Researcher: The target is holo-[acyl-carrier-protein] synthase from Clostridia: MLIGADILDLERIKIIERKKSILCRLFTPLELESTVKLNYREKIITLGSMLAAKEAVAKALGTGFTDTIGTQDIQIIINENGERKIEFLNTAKSFADELGVTEAHLTIDTENKLVVALVALERGFFI

The starting antibody Fv, numbered sequentially along each chain, is: VH: QVQLQQSGPDVVRPGVSVKISCKGSGYDFIEYATHWVKQSHAKSLEWIGVIIPSVDTTKYNQKFKGKAAITVDKSSSTAYLELARLTSEDSAIYYCASSEPNSPMDYWGQGTSVTVSS VL: DIVLTQSPATLSVTPGDSVSLSCRASQTVDDQLHWYQQKSHESPRLLIKYATELDSGIPSRFSGSGSGTDFTLSINSVETEDFGMYFCQQNVDYPYTFGAGTKLELK

A model of the two together, with the target as the first chain:
Amino acid sequence: MLIGADILDLERIKIIERKKSILCRLFTPLELESTVKLNYREKIITLGSMLAAKEAVAKALGTGFTDTIGTQDIQIIINENGERKIEFLNTAKSFADELGVTEAHLTIDTENKLVVALVALERGFFI
Amino acid sequence: QVQLQQSGPDVVRPGVSVKISCKGSGYDFIEYATHWVKQSHAKSLEWIGVIIPSVDTTKYNQKFKGKAAITVDKSSSTAYLELARLTSEDSAIYYCASSEPNSPMDYWGQGTSVTVSS
Amino acid sequence: DIVLTQSPATLSVTPGDSVSLSCRASQTVDDQLHWYQQKSHESPRLLIKYATELDSGIPSRFSGSGSGTDFTLSINSVETEDFGMYFCQQNVDYPYTFGAGTKLELK
């Protein structure tokens, strides 16, 4: 089991949110689209949760963010029931497959100004 | 040129409904949010709600649920505000306004006067 | 609902005066506080966005300050075209709300 965690200050997200070029660099188009219907408070928490989750995933992979695996390569999907799921894209998918990752678990907790993300990547054997 | 063109004034009797139109041009109407704002005789401004066509989402001020219905026709870039069962308290000027989502209201229509007379 | 309280309700001034208009929020709105001007028989016009940022085409005699709960709109050397209503507005949470307005009028 590979484990990663991240704690993120939402004030950082308020700064990022005002700058579209940085926002588009850190988040996938699908992630940004998911925030369009949210009010400001909800949007900041959601963006912070996604970024903290991405950072926690990068830590769980053992790489952090590099020239090879960046924030665009780890996508956080929010289902209609509010569940948050990790999707590995591009190079991150190849790397997760090489590590034998079979399941990804994401837990996010928000307290006022902070977001905590916990990621557990299961590695399995399959035939 | 960004422009929001609203339908003309209405004078109506109590108990009927009216439907106000707001046609947007010169910008990406589908991606932008369209807001509706009521201005009563006291000049106070009240936000009625918003529609975001790109994500098919409508949000209402709870005060106006059951009174107001916000819709859009994407093909004509037109938003609508329907007001039901009008009373004298509904007499006001109604504005549409557009913005990017989660942004201040950059562009405003000219306003539509609704007068409910007995 | 987030209540925005504007004061004073009316400012009577002579052109050339400098004035400040107050807006106070019932809870923090961060910098998500915007100012609109409405002249007689006109639609509202965005003046200041995000508490301090002048909208395009707004004269530099207008400025905004504050964050959180206390905000100020300042007009340095009022001109005759500045008379009218001024509203603050928040878009932090639904429903979006406006202050009751400050009327700027000729003394």
């Amino acid at each position: 089991m590979l484990i990663g965690a991240d704690i993120l200050d939402l004030e950082r997200i308020k700064i990022i949110e005002r700058k579209k070029s940085i926002l588009c660099r850190l988040f996938t188009p699908l992630e940004l689209e998911s925030t369009v219907k949210l009010n400001y408070r909800e949007k900041i928490i959601t963006l912070g949760s996604m970024l903290a989750a991405k950072e926690a995933v990068a830590k769980a992979l053992g790489t952090g963010f590099t020239d090879t695996i960046g924030t665009q390569d780890i996508q956080i999907i929010i289902n209609e029931n509010g569940e948050r799921k990790i999707e590995f894209l591009n190079t991150a998918k190849s790397f997760a497959d090489e590590l034998g990752v079979t399941e990804a678990h994401l837990t996010i907790d928000t307290e006022n100004k902070l977001v905590v993300a916990l990621v557990a990547l299961e590695r399995g054997f399959f035939i | 040129q960004v422009q929001l063109q609203q339908s003309g004034p209405d004078v109506v009797r109590p108990g009927v409904s009216v439907k106000i139109s707001c046609k947007g041009s010169g910008y990406d109407f589908i991606e932008y949010a369209t807001h509706w704002v009521k201005q009563s005789h006291a000049k106070s401004l009240e936000w009625i709600g918003v529609i975001i066509p790109s994500v098919d989402t409508t949000k209402y001020n709870q005060k106006f649920k059951g009174k107001a219905a916000i819709t859009v026709d994407k093909s004509s870039s037109t938003a609508y505000l329907e007001l039901a069962r009008l009373t004298s308290e509904d007499s006001a000027i109604y504005y549409c306004a557009s913005s990017e989502p989660n942004s201040p209201m950059d562009y405003w229509g000219q306003g539509t006067s609704v007068t409910v007379s007995s | 609902d987030i209540v925005l309280t504007q004061s004073p309700a009316t400012l009577s001034v002579t052109p050339g005066d400098s004035v400040s208009l107050s807006c106070r929020a019932s809870q923090t709105v961060d910098d998500q506080l915007h100012w609109y001007q409405q002249k007689s028989h006109e639609s509202p016009r965005l003046l200041i966005k995000y508490a301090t940022e002048l909208d395009s085409g707004i004269p530099s005699r207008f400025s905004g300050s504050g964050s959180g709960t206390d905000f100020t709109l300042s007009i340095n050397s009022v001109e005759t075209e500045d008379f009218g209503m001024y509203f603050c507005q928040q878009n932090v949470d639904y429903p979006y709300t406006f202050g009751a307005g400050t009327k700027l009028e000729l003394k």

Modeller: All structures and binding effects here are computed, and confirming them would take experiments.

Researcher: What does light-chain D30→I do?

Modeller: Predicted affinity decreases sharply. The aspartate forms a salt bridge with target K14, which an uncharged isoleucine cannot replace. That loss is a plausible cause, but the edited complex has no reliable structure to check it against. The parent sequence stays unchanged.

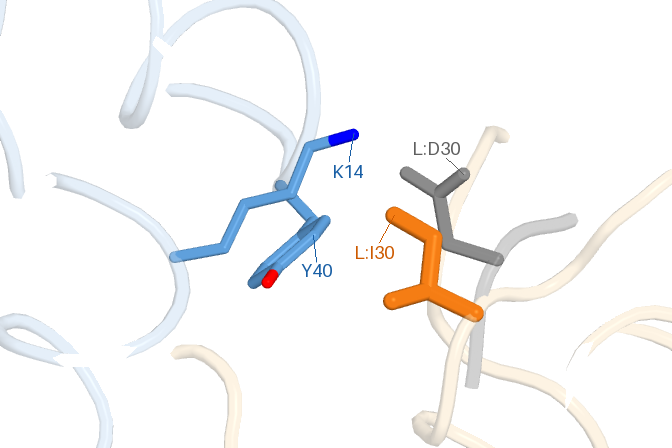
Light-chain D30→I beside target K14 and Y40, with the old side chain gray, the new one orange and target residues blue. In every panel, a dashed line is a polar contact in that particular model; the text goes by what most predictions agree on, which may be fewer bonds.

Researcher: And heavy-chain I52→F?

Modeller: This design outperforms the parent sequence in silico. In CDR-H2, isoleucine only grazes target V36 and K37, whereas the larger phenylalanine rests against both, probably filling spare room. Light-chain V92 and Y94 also gain hydrogen bonds to the target backbone, at Y40 and K37 respectively. The edit is carried forward.

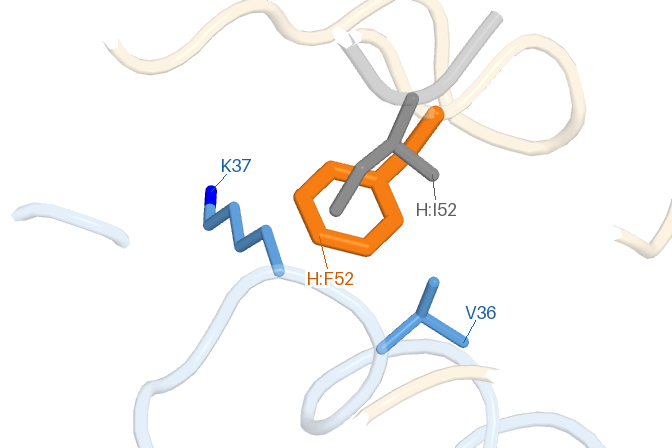
Heavy-chain I52→F beside target V36 and K37.

Researcher: How about heavy-chain F52→L / light-chain D30→F?

Modeller: It ranks far worse. Leucine hardly reaches target V36 and K37, and light-chain Y94 loses its hydrogen bond to the K37 backbone. In CDR-L1, phenylalanine lies against target K14 and Y40 but gives up the salt bridge to K14. Either edit could be responsible, and neither is kept.

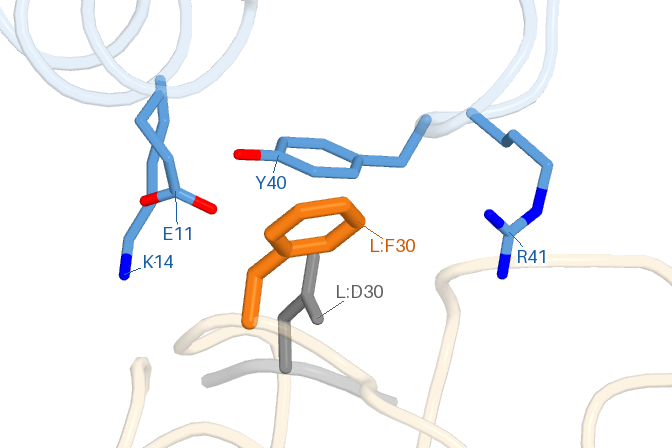
Light-chain D30→F with target E11, K14, Y40 and R41.

Researcher: What happens with heavy-chain N102→H / light-chain Q32→R?

Modeller: The modelled interaction gets stronger. In CDR-H3, asparagine hydrogen-bonds to the backbone of target L38. Histidine keeps that bond, adds others to target K43 and the backbone of T35 and V36, and sets its ring against V36 and K43.

In CDR-L1, arginine preserves glutamine's packing against target Y40, adding a hydrogen bond to it and a salt bridge with target E17, though it sits near the like charge of target R18. Both edits plausibly help, but their contributions cannot be separated. Both join heavy-chain F52 in the parent sequence.

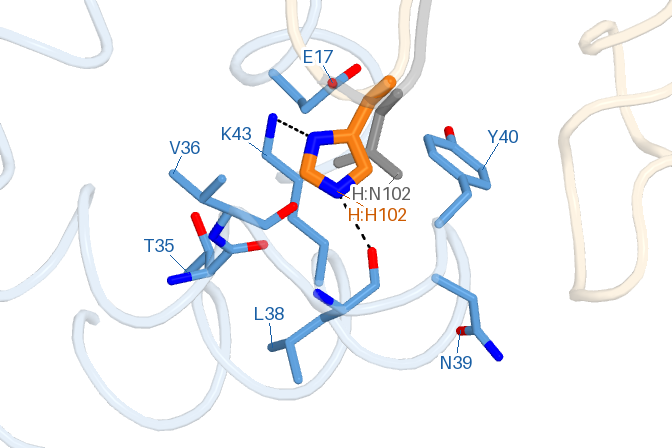
Heavy-chain N102→H among target residues including T35, V36, L38 and K43.

Researcher: Where does heavy-chain S54→F / light-chain D93→F land?

Modeller: It underperforms the updated parent sequence in silico. The CDR-H2 serine only brushes target E33 and V36, while phenylalanine settles against E33. In CDR-L3, replacing aspartate trades a hydrogen bond to target N39 and a salt bridge with target R41 for simple packing against R41. Those polar losses may outweigh the added contact, even though light-chain D30 picks up a salt bridge to that arginine.

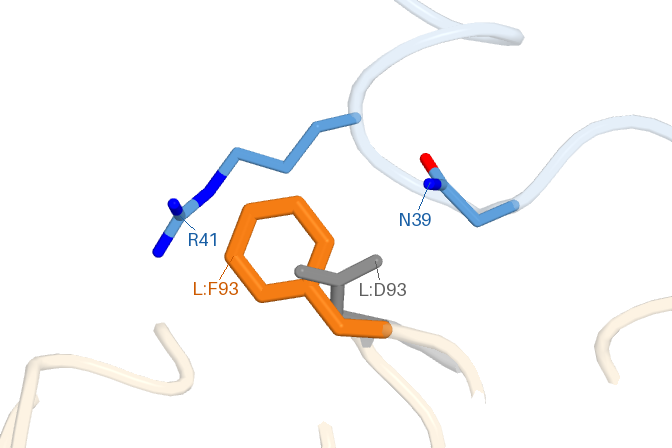
Light-chain D93→F beside target N39 and R41.

Researcher: What about light-chain D93→H alone?

Modeller: That edit is predicted to be deleterious. Histidine still hydrogen-bonds to target N39 and touches target R41, but the salt bridge is gone. This suggests that the negative charge matters here, beyond the ability to form a hydrogen bond.

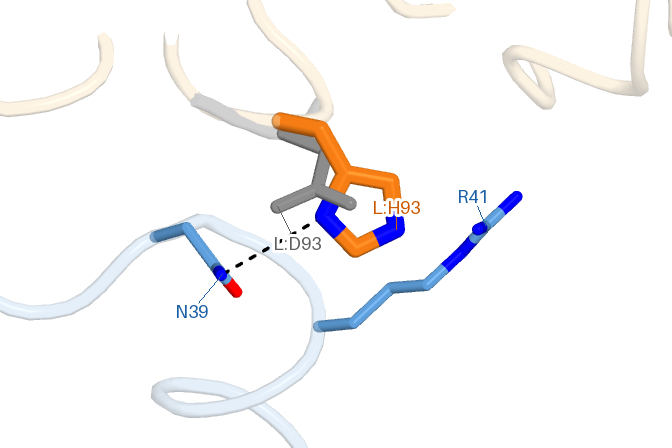
Light-chain D93→H beside target N39 and R41.

Researcher: How does heavy-chain E31→D / H102→P fare?

Modeller: It ranks worse. Neither acid at position 31 in CDR-H1 holds a lasting contact with the target. Proline cannot make histidine's hydrogen bonds and instead meets target E17 and R18 in a shifted pose, while heavy-chain V55 and P101 come away from target V36. The proline edit is the likelier cause, though it is not isolated.

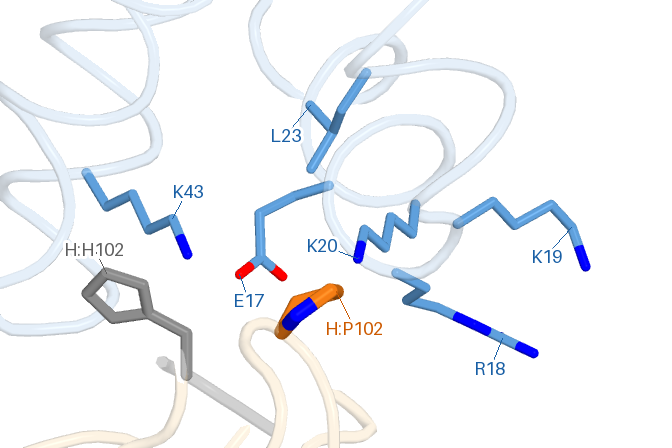
Heavy-chain H102→P, with the old binder overlaid on the new pose, near target residues including E17, R18, K20 and K43.

Researcher: And light-chain D31→W / D93→N?

Modeller: The modelled interaction gets much weaker. Tryptophan in CDR-L1 leans on target K14 and R18, where aspartate forms a salt bridge with R18. Asparagine in CDR-L3 retains the hydrogen bond to target N39 but loses the bridge to target R41. Removing both acids from these basic surroundings probably costs more than the large ring returns.

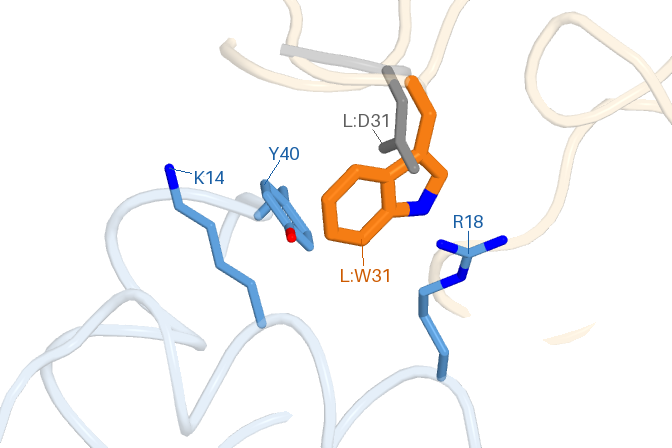
Light-chain D31→W with target K14, R18 and Y40.

Researcher: What is the effect of heavy-chain P101→K?

Modeller: Predicted affinity decreases greatly. Proline and lysine both lie against target V36, so the contacts do not explain the result. Proline's rigidity may help shape CDR-H3, or a charge may be poorly tolerated beside the nonpolar valine.

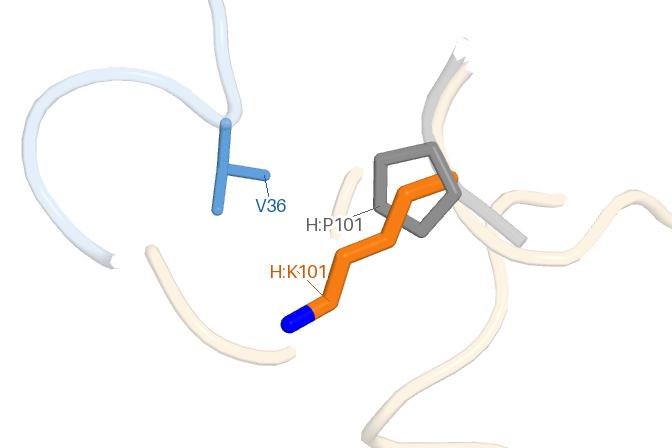
Heavy-chain P101→K beside target V36.

Researcher: What comes of light-chain R32→T / Y94→F?

Modeller: The design underperforms by a wide margin in silico. Threonine still touches target Y40 but loses arginine's hydrogen bond to it and the salt bridge with target E17. In CDR-L3, phenylalanine keeps tyrosine's contact with target L38 and N39 but lacks the hydroxyl, and the bond to the target K37 backbone disappears. Packing alone seems insufficient at one or both positions.

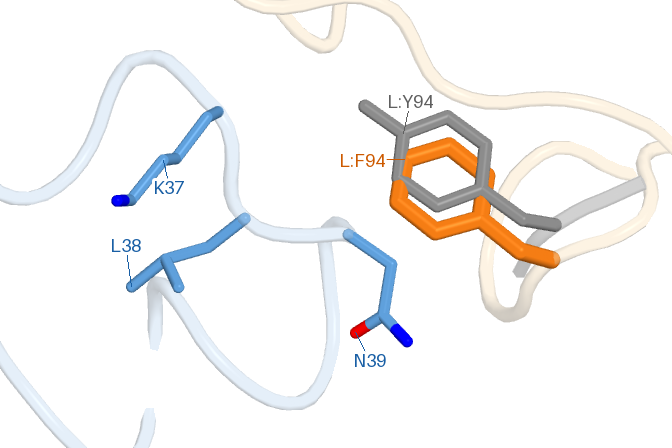
Light-chain Y94→F with target K37, L38 and N39.

Researcher: How does heavy-chain F52→K / light-chain R32→V compare?

Modeller: It ranks far worse than the parent sequence. Lysine stays against target V36 and hydrogen-bonds to the backbone of V36 and L38, but gives up the ring's contact with target K37. Valine retains only the packing against target Y40, and light-chain E53 loses its salt bridge with target R18. The new bonds apparently cannot offset these combined losses.

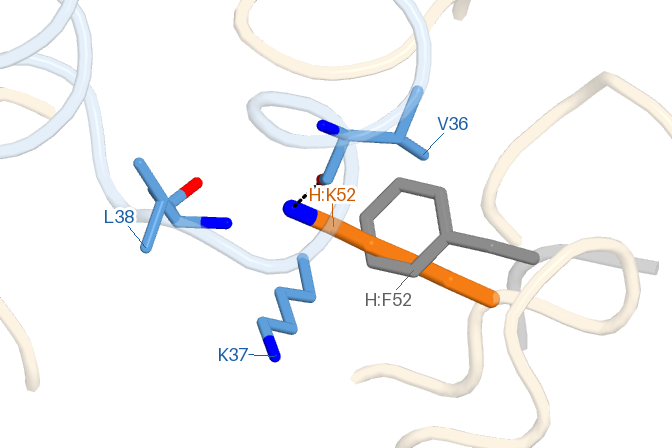
Heavy-chain F52→K with target V36, K37 and L38.

Researcher: And heavy-chain F52→R / light-chain Y50→Q?

Modeller: The pair is predicted to be strongly deleterious. In the parent sequence, the phenylalanine covers target V36 and K37, and the CDR-L2 tyrosine rests on target R18. Swapping both rings for flexible polar side chains may remove useful packing, but the new arrangement is too uncertain to describe.

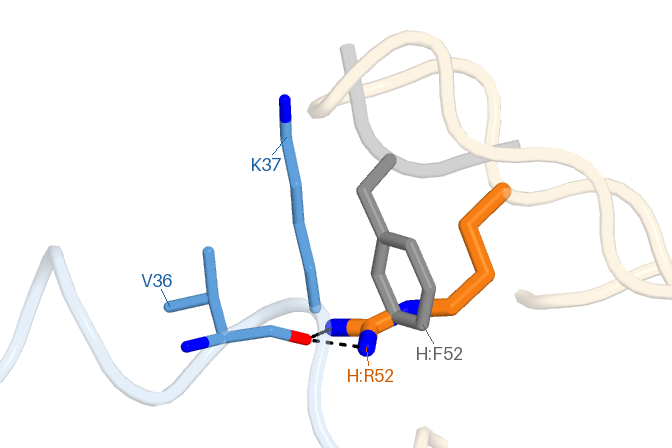
Heavy-chain F52→R beside target V36 and K37.

Researcher: What does heavy-chain P101→M / light-chain Y94→A give?

Modeller: A much weaker modelled interaction. Methionine touches target V36 as proline does, but the small alanine holds none of tyrosine's contacts with target K37, L38 and N39. Other contacts go too: heavy-chain F52 with target K37, heavy-chain H102 with the target T35 backbone, and light-chain D93 with target N39. The missing tyrosine may loosen this patch, although replacing proline could also contribute.

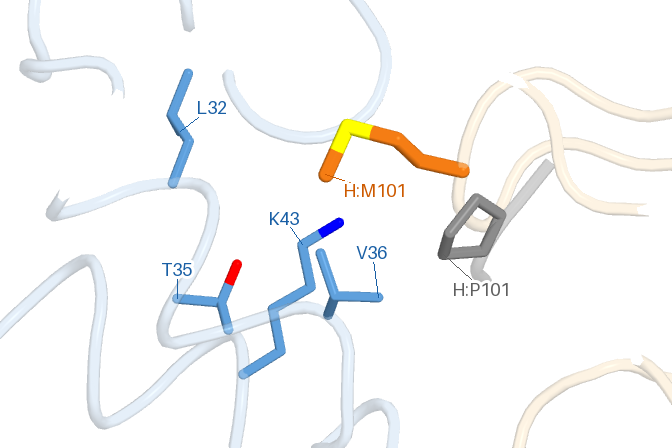
Heavy-chain P101→M with target L32, T35, V36 and K43.

Researcher: How about heavy-chain F52→H / light-chain E53→Q?

Modeller: Predicted affinity decreases. The smaller, more polar histidine ring keeps contact with target V36 but not K37, and light-chain Y94 loses its bond to the K37 backbone. In CDR-L2, glutamate's salt bridge with target R18 gives way to a glancing contact from glutamine. Either loss could account for the decline.

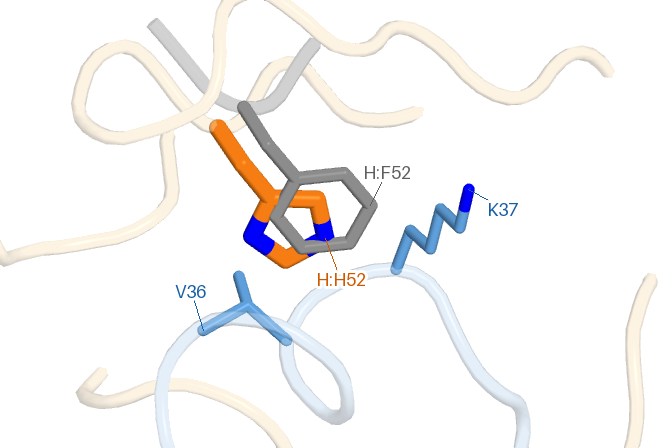
Heavy-chain F52→H beside target V36 and K37.

Researcher: Which design is best overall?

Modeller: The one carrying heavy-chain I52→F / N102→H and light-chain Q32→R. It ranks far better than the starting antibody, and its interface is predicted with confidence. Its sequence is: VH: QVQLQQSGPDVVRPGVSVKISCKGSGYDFIEYATHWVKQSHAKSLEWIGVIFPSVDTTKYNQKFKGKAAITVDKSSSTAYLELARLTSEDSAIYYCASSEPHSPMDYWGQGTSVTVSS VL: DIVLTQSPATLSVTPGDSVSLSCRASQTVDDRLHWYQQKSHESPRLLIKYATELDSGIPSRFSGSGSGTDFTLSINSVETEDFGMYFCQQNVDYPYTFGAGTKLELK

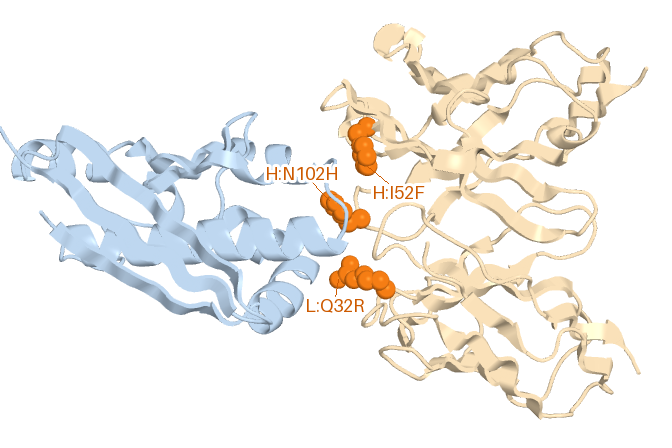
The whole final complex, with the target pale blue, the binder pale orange and side chains that differ from the start as orange spheres.

Researcher: What does this target want from a binder?

Modeller: The predictions favor close packing and backbone hydrogen bonds along target T35 to Y40, where a helix runs into a loop. That means phenylalanine at heavy-chain 52 against target V36 and K37, proline at heavy-chain 101, and rings that can hydrogen-bond: histidine at heavy-chain 102 and tyrosine at light-chain 94.

Around that patch, they favor complementary charges. Light-chain D30 pairs with target K14, light-chain D31 and E53 with target R18, and light-chain D93 with target R41. Light-chain R32 supplies a positive partner for target E17, while light-chain Y50 offers a ring to target R18.

They argue against trading those acids for neutral or bulky residues, putting lysine at heavy-chain 101, or placing smaller or charged side chains at heavy-chain 52. The evidence is most direct at heavy-chain 52 and 101 and light-chain 30 and 93, where single edits isolate the effect; the other preferences rest on paired edits and modelled contacts.